# Edits to a minibinder against a GAF domain-containing protein

The target is a GAF domain-containing protein.

Target sequence: MNKVEKYQLLQQQIKALSAGETDQVAVMANVAAAIHLEMGFWWTGFYRVQNGELVLGPFQGPVACMHIGYGKGVCGTSWKQGETIVVPDVEQFPGHIACSSESRSEIVVPVRSAEGEIIAVLDIDSKDLATFDEVDKQWLEEIVKVFE

Starting binder sequence: SVPSRKTVRMVAFTFDRVMQNQIREDRAAGRDAIAAEQERLIVEERRLSEEAVRLHTEESVQAFLTHVREAAKNFLDPAGEAFLEFLDLFEAN

This is the structural model for those sequences.
């Protein structure tokens, strides 16, 4: 199954899993697990906007940083800019926060509420360089709309 | 061709979670007989999915998919349309 076909199934699975569920933490937990299992990423998780910083939310993978500042690292930059950030090589990203030495590439996607406010970021890390491209960006941006 | 074992597991996990939520709602509403039937459908789903993974034949996978589709049509509320759409994409691939 190619990457687009995987994302197509994944989006429908996530719609089914989230249908009728109002607890956003429960939805975040299943979304992270579904993405992680289907795509085989090394780390998949959310950081939630809490009191002016990003706080570790539901995730799959190794232990991680628990707090990330606004505008700090890839996650904080995605939050500040309100945009998806695709990082082909984390060592070339100015101000990268190394929560794990094994991470080589990363994508961070802003998560918005129905009101348009950024309530979290979806953070995905790979041990390989340049794992994430425009296909990942477009599909992950669609997938996180389940929180709107 | 026959859907992969990973693919069979994806459907099984998704069905289990969607049906578990329905059971919780039915129990909270006092519909205990309906919830008990839904629990039997999960037990059968788990049995069929394990068999489909173990044997990985067209017959075993089809028996599993037929079961979850019929259960979804009969026991998931109208919000279960997303699950049936998921199955449709699955069987088209």
């Amino acid at each position: 199954m190619n990457k687009v076909e995987k994302y197509q199934l994944l989006q429908q699975q996530i719609k089914a899993l989230s249908a009728g569920e109002t607890d956003q933490v429960a939805v975040m937990a299943n979304v992270a697990a579904a993405i992680h299992l289907e795509m085989g990423f090394w780390w998949t998780g959310f950081y939630r906007v809490q009191n002016g910083e990003l706080v570790l939310g539901p995730f799959q993978g190794p232990v991680a940083c628990m707090h990330i500042g606004y505008g700090k690292g890839v996650c904080g930059t995605s939050w500040k800019q309100g945009e998806t950030i695709v990082v082909p090589d984390v060592e070339q990203f100015p101000g990268h926060i190394a929560c794990s030495s094994e991470s080589r590439s990363e994508i961070v996607v802003p998560v918005r509420s129905a009101e348009g406010e950024i309530i979290a970021v979806l953070d995905i890390d790979s041990k390989d360089l340049a794992t994430f491209d425009e296909v990942d960006k477009q599909w992950l941006e669609e997938i996180v709309k389940v929180f709107e | 061709s026959v859907p992969s074992r990973k693919t069979v597991r994806m459907v099984a996990f998704t069905f289990d979670r969607v049906m578990q939520n329905q059971i919780r709602e039915d129990r909270a509403a006092g519909r205990d007989a309906i919830a008990a039937e839904q629990e039997r459908l999960i037990v059968e789903e788990r049995r069929l999915s394990e068999e489909a993974v173990r044997l990985h034949t067209e017959e075993s996978v089809q028996a599993f998919l037929t079961h979850v589709r019929e259960a979804a049509k009969n026991f998931l509320d109208p919000a279960g349309e997303a699950f049936l759409e998921f199955l449709d994409l699955f069987e088209a691939n």

All structures and outcomes here are computed predictions, and none is measured in a laboratory.

## Arg24Gly

The first candidate puts glycine in place of Arg24, a residue of binder helix 1 that only grazes target Glu21. It ranks worse, and the starting design remains the incumbent. No reliable bound arrangement emerges, perhaps because glycine loosens the helix and removes a positive charge near the glutamate.

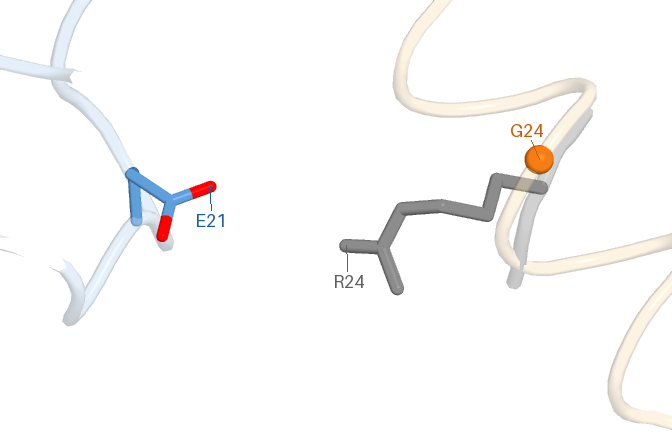
Arg24Gly beside target Glu21, with the old side chain in gray, the new one in orange and the target in blue. Only one of the repeated predictions is pictured each time, with dashes for its possible hydrogen bonds; a bond that most other predictions lack is treated as absent in the text.

## Phe83Asp

Phe83, in binder helix 4, rests against target Ala16 and is changed to aspartate. Computed binding goes down, so phenylalanine stays. The binder's placement becomes uncertain, plausibly because a carboxylate is a poor partner for alanine's nonpolar methyl group.

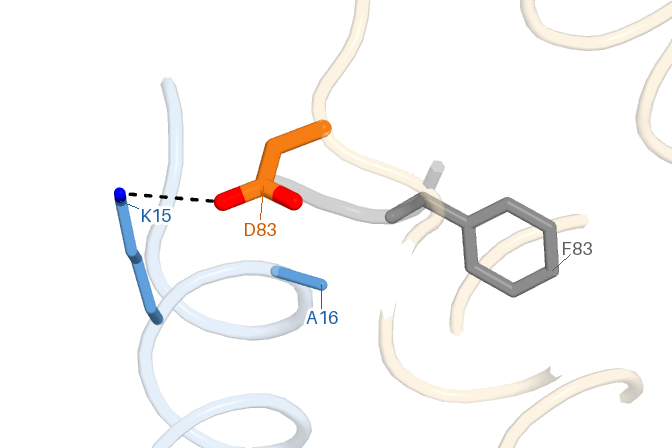
Phe83Asp with target Lys15 and Ala16.

## Phe86Tyr

This edit adds a hydroxyl to binder Phe86, which lies against target Gln12 and Gln13 from helix 4. It is predicted to be neutral and is not kept. Tyrosine retains both glutamines and reaches target Leu9, while binder Met10 loses touch with Gln13, so gain and loss may cancel.

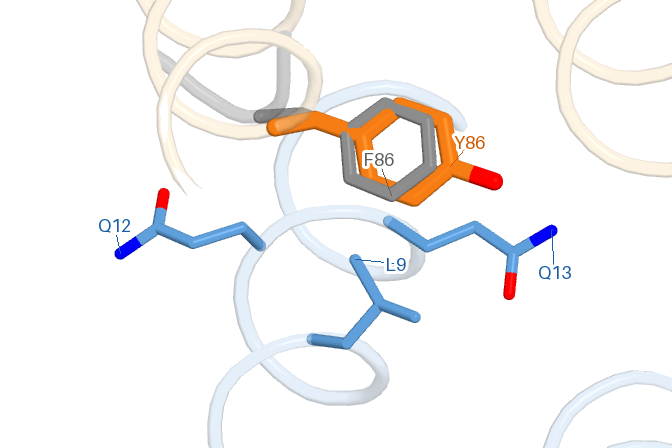
Phe86Tyr with target Leu9, Gln12 and Gln13.

## Ala82Pro

Proline replaces binder Ala82, which meets target Lys15 and Ala16 early in helix 4. The candidate ranks better and becomes the incumbent. Proline keeps the same partners, and binder Val18 gains contact with target Leu17. Proline is often tolerated near a helix's start, where its rigid, nonpolar ring may help seat the binder.

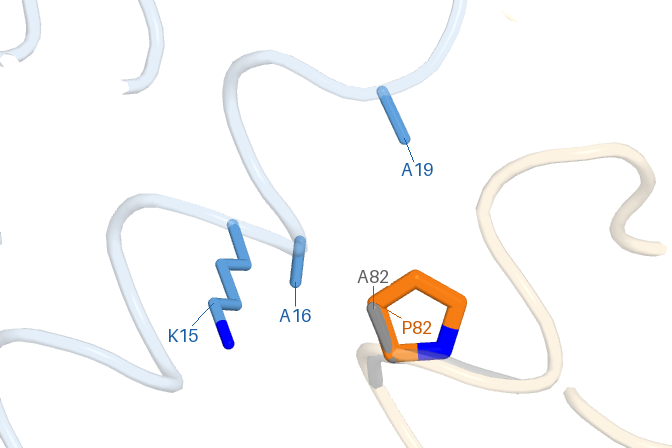
Ala82Pro with target Lys15, Ala16 and Ala19.

## Thr14Asn

In binder helix 1, Thr14 hydrogen-bonds to target Gln13 and nestles against both it and Leu17. With asparagine there, computed binding goes down sharply, and the edit is dropped. The complex cannot be modelled with confidence. Asparagine can also form hydrogen bonds, so threonine's particular geometry and methyl group probably matter.

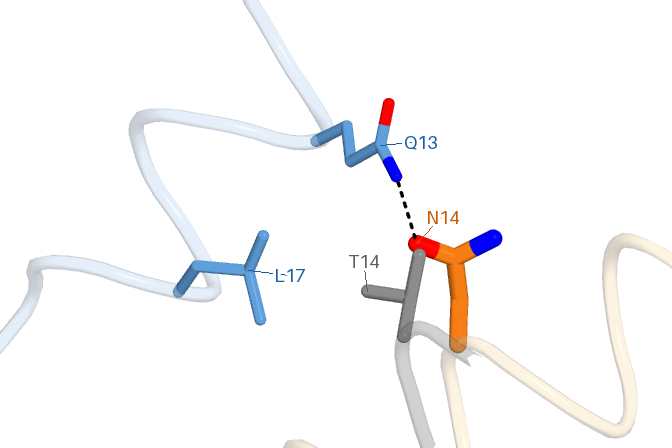
Thr14Asn with target Gln13 and Leu17.

## Val18Glu and Phe86Glu

Two binder residues become glutamate: Val18 in helix 1, which touches target Ala16 and Leu17, and Phe86, which touches target Gln12 and Gln13. The pair ranks far worse and is discarded. No dependable binding mode is found. Burying charges where nonpolar groups sat is a likely cost, though the two effects cannot be separated.

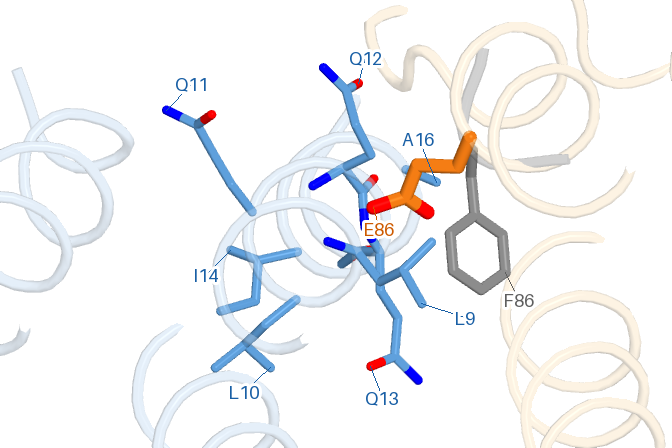
Phe86Glu, laid onto the earlier design's pose, with target residues including Leu9, Gln12, Gln13 and Ala16.

## Phe90Trp

Binder Phe90, late in helix 4, contacts target Leu9 and is enlarged to tryptophan. The edit is predicted to be deleterious, leaving the incumbent unchanged. The binder no longer settles into a clear position, which suggests too little room for the larger ring.

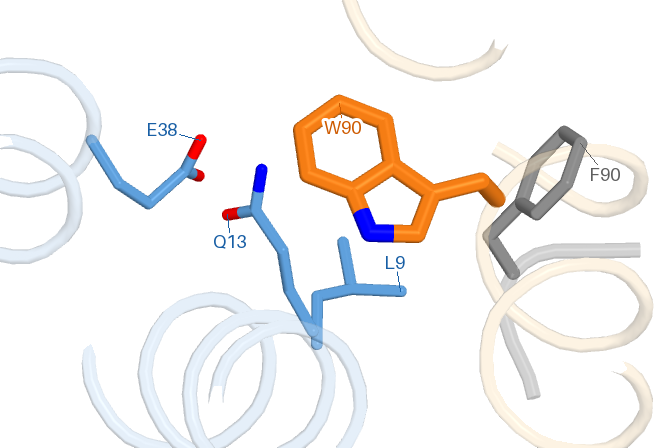
Phe90Trp with target Leu9, Gln13 and Glu38.

## Phe86Met

Methionine takes the place of binder Phe86 against target Gln12 and Gln13. Computed binding goes up, and the edit is carried forward. Both contacts persist while neighbors shift: target Ala16 trades binder Phe83 for Ala79, and target Gln12 trades binder Leu89 for Glu85. A flexible, uncharged chain may fit over the glutamines better than either aromatic ring.

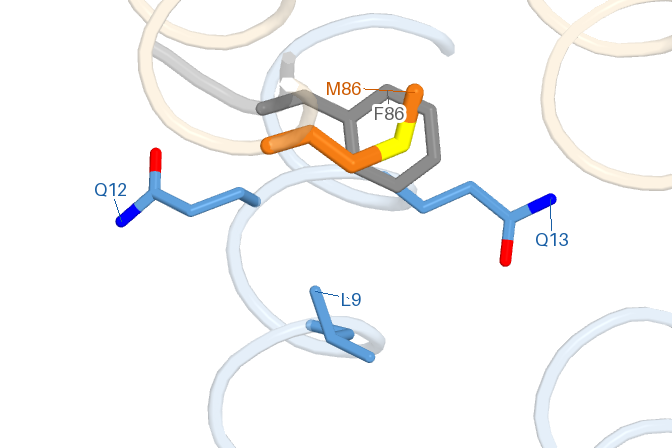
Phe86Met with target Leu9, Gln12 and Gln13.

## Pro82Ser

Binder Pro82, next to target Lys15 and Ala16, is changed to serine. This candidate ranks worse, so proline is retained. Serine touches the same residues, and the contacts do not explain the loss. Proline's edge over both serine and alanine may come from its rigidity or larger nonpolar surface.

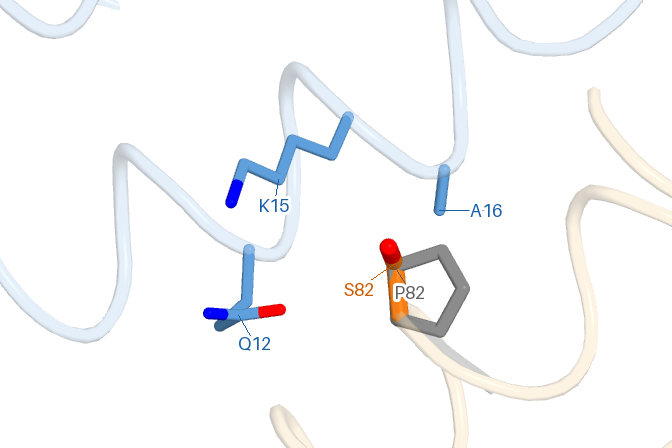
Pro82Ser with target Gln12, Lys15 and Ala16.

## Phe90Val

Valine replaces the ring of binder Phe90 beside target Leu9. Computed binding goes up markedly, making this the incumbent. Valine still meets Leu9, and no new partner accounts for the gain. Given the tryptophan result, a reasonable inference is that less bulk lets this end of helix 4 sit more comfortably.

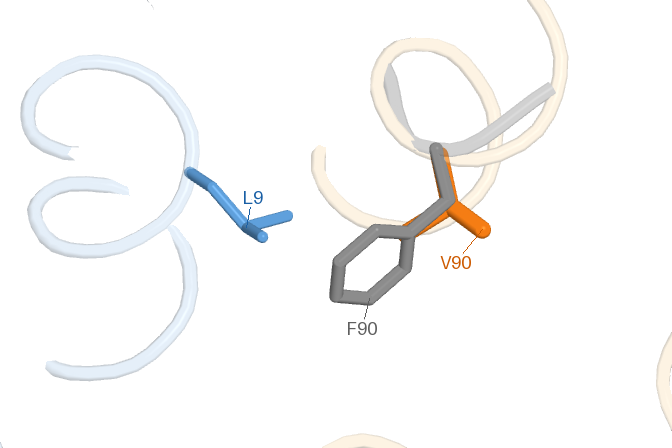
Phe90Val with target Leu9.

## Met10Leu and Leu89Pro

Met10 in binder helix 1, touching target Leu9 and Gln13, becomes leucine, while Leu89 in helix 4, touching target Gln8 and Leu9, becomes proline. Together they are predicted to be strongly deleterious, and neither is kept. Binder Leu10 preserves its position's contacts, but Pro89 holds none consistently. Proline may distort the helix this far from its start, although neither edit is tested alone.

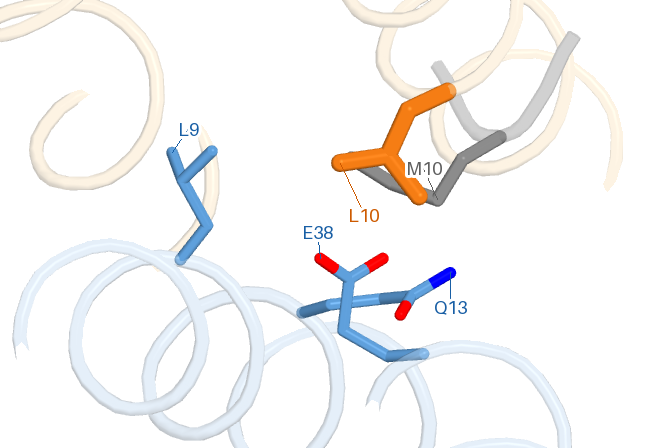
Met10Leu with target Leu9, Gln13 and Glu38.

## Glu85Asp

This edit shortens Glu85 of binder helix 4, which leans on target Gln12. Computed binding is essentially unchanged, and glutamate stays. Aspartate keeps the charge and the contact, suggesting that exact length matters little here.

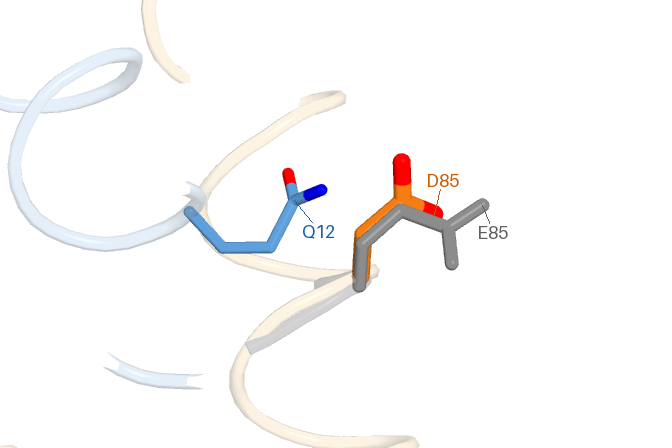
Glu85Asp with target Gln12.

## Arg17Val and Glu25Arg

In binder helix 1, Arg17, which lies against target Leu17, becomes valine, and Glu25, which has no lasting target contact, becomes arginine. The candidate ranks better, and both edits enter the incumbent. Val17 keeps the leucine contact, Arg25 forms a salt bridge with target Glu21, and binder Asn21 now touches that glutamate too. The charge reversal, a better nonpolar match for the leucine, or both could be responsible.

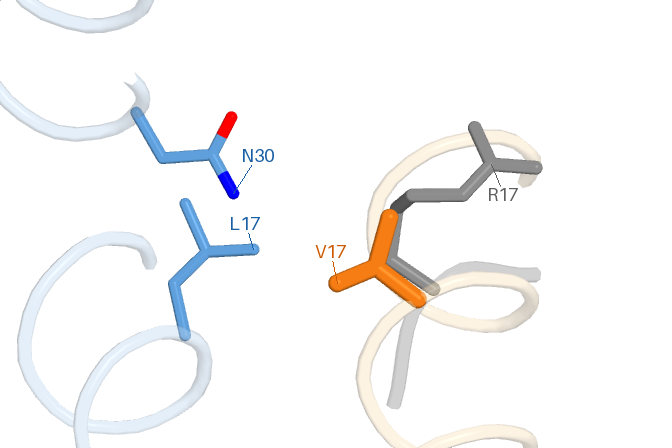
Arg17Val with target Leu17 and Asn30.

## Leu89Phe

Phenylalanine is substituted for binder Leu89, alongside target Gln8 and Leu9. Computed binding goes down, and leucine is retained. The partners are unchanged and offer no explanation, though the stiff ring may fit them less well.

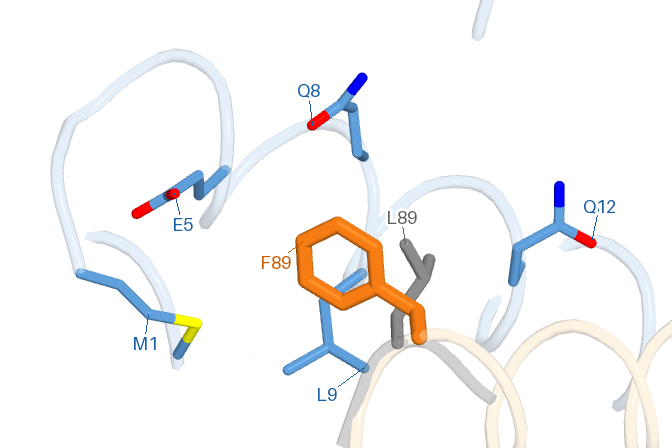
Leu89Phe with target Met1, Glu5, Gln8, Leu9 and Gln12.

## Val53Ile

Val53, in binder helix 2, makes no regular contact with the target and is changed to isoleucine. The candidate ranks about level with the incumbent and is not adopted. Isoleucine also stays clear of the target, which probably explains why this conservative edit matters so little.

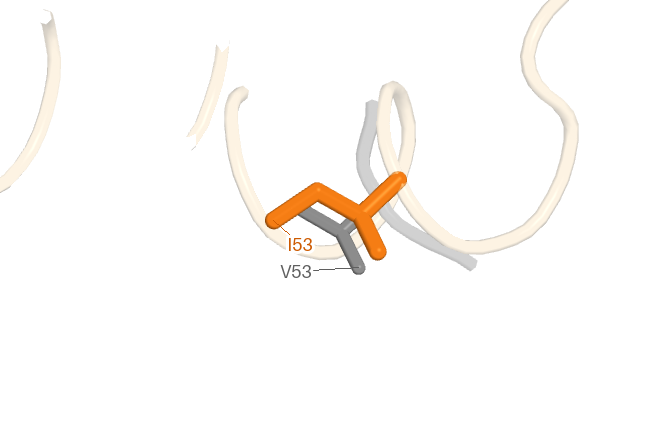
Val53Ile, with no target residue near enough to draw.

## Asn21Ser and Ala79Val

Serine replaces Asn21 of binder helix 1, beside target Glu21, and valine replaces Ala79 of helix 4, beside target Ala16. The pair ranks far worse and is set aside. Ser21 hydrogen-bonds to target Glu21, as binder Glu85 now does to target Gln12. Val79 shifts to target Ala19, and the binder's loop residue Pro78 loses target Ala19 and Gly20. The added hydrogen bonds apparently do not offset the other changes, but neither edit can be singled out.

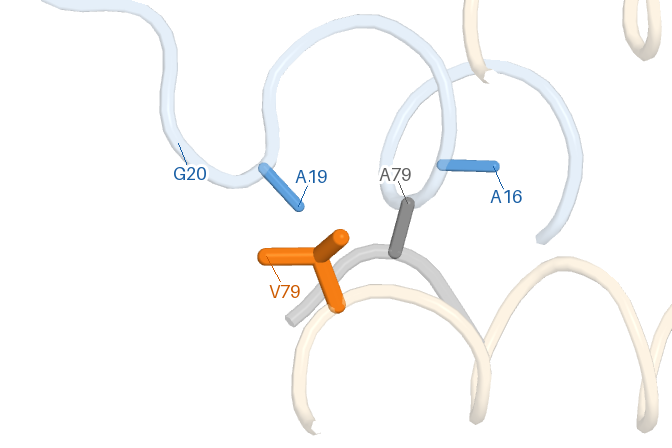
Ala79Val with target Ala16, Ala19 and Gly20.

## Met10Gln and Arg25Tyr

Binder Met10, against target Leu9 and Gln13, becomes glutamine, and binder Arg25, salt-bridged to target Glu21, becomes tyrosine. The combination is predicted to be deleterious, so the incumbent stands. Gln10 hydrogen-bonds to target Gln13 and Glu38 but leaves Leu9. Tyr25 finds no stable partner, and binder Asn21 also loses Glu21. The cost may lie in the missing salt bridge, the lost nonpolar contact, or both.

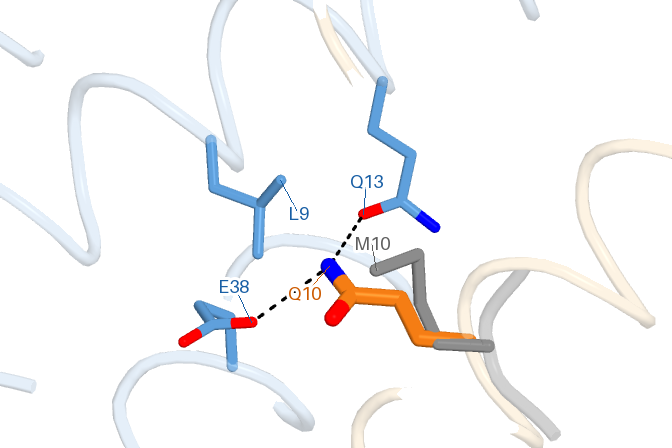
Met10Gln with target Leu9, Gln13 and Glu38.

## Ala79Tyr

Binder Ala79, in contact with target Ala16, is enlarged to tyrosine. Computed binding holds about steady, and alanine stays. Tyrosine takes over target Ala19 and Gly20 from binder Pro78. Binder Phe83 and Leu89 regain target Ala16 and Gln12, respectively, while binder Val18 loses target Leu17. These exchanges may balance, and they suggest that bulk alone does not explain the result with Val79.

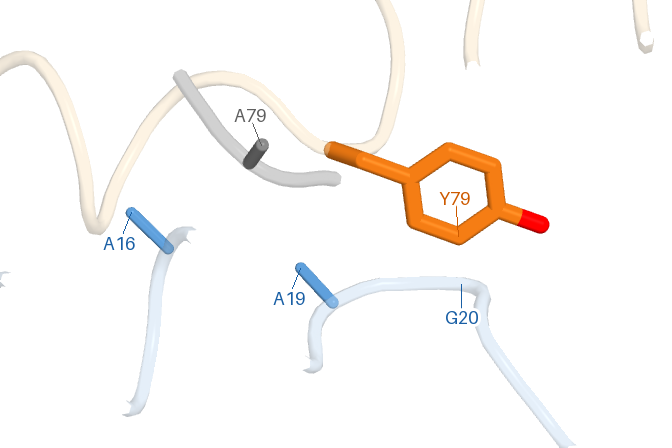
Ala79Tyr with target Ala16, Ala19 and Gly20.

## Arg17Val, Glu25Arg, Ala82Pro, Phe86Met and Phe90Val combined

The best design overall carries these five edits. It ranks far better than the start, and its interface is predicted with confidence.

Final binder sequence: SVPSRKTVRMVAFTFDVVMQNQIRRDRAAGRDAIAAEQERLIVEERRLSEEAVRLHTEESVQAFLTHVREAAKNFLDPAGEPFLEMLDLVEAN

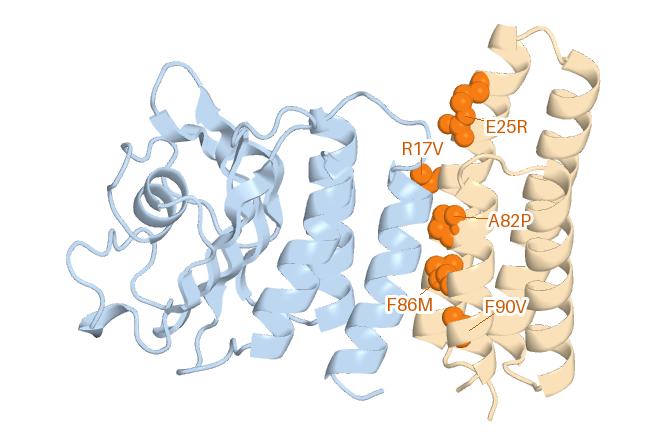
The whole final complex, with the target in pale blue, the binder in pale orange and side chains that differ from the start as orange spheres.

## What the predictions favor

The predictions favor a binder whose helices 1 and 4 cover the target helix from Gln8 to Leu17 with mostly nonpolar side chains of modest size. On helix 1, Thr14 supplies both a hydrogen bond to target Gln13 and close packing, flanked by nonpolar Met10, Val17 and Val18. Polar residues sit at the edges: binder Lys6 hydrogen-bonds to the backbone of target Leu37, while binder Asn21 and positively charged Arg25 engage target Glu21. Of these helix 1 positions, only 14 is edited in isolation.

On binder helix 4, the favored residues are rigid proline at 82, flexible methionine at 86, leucine at 89 and compact valine at 90. Val90 is not among the final model's steady contacts, so its benefit may be relief of crowding. Binder Pro78 and Ala79 extend the interface over target Ala16, Ala19 and Gly20. Position 79 tolerates tyrosine, and position 85 accepts either acidic residue.

The predictions disfavor aromatic rings at binder positions 89 and 90, asparagine at 14, glycine at 24, serine at 82 and aspartate at 83. Paired edits also caution against glutamate at 18 and 86 and proline late in helix 4. Candidates with extra hydrogen bonds can still rank worse, so preserving nonpolar fit and complementary charge appears the safer guide.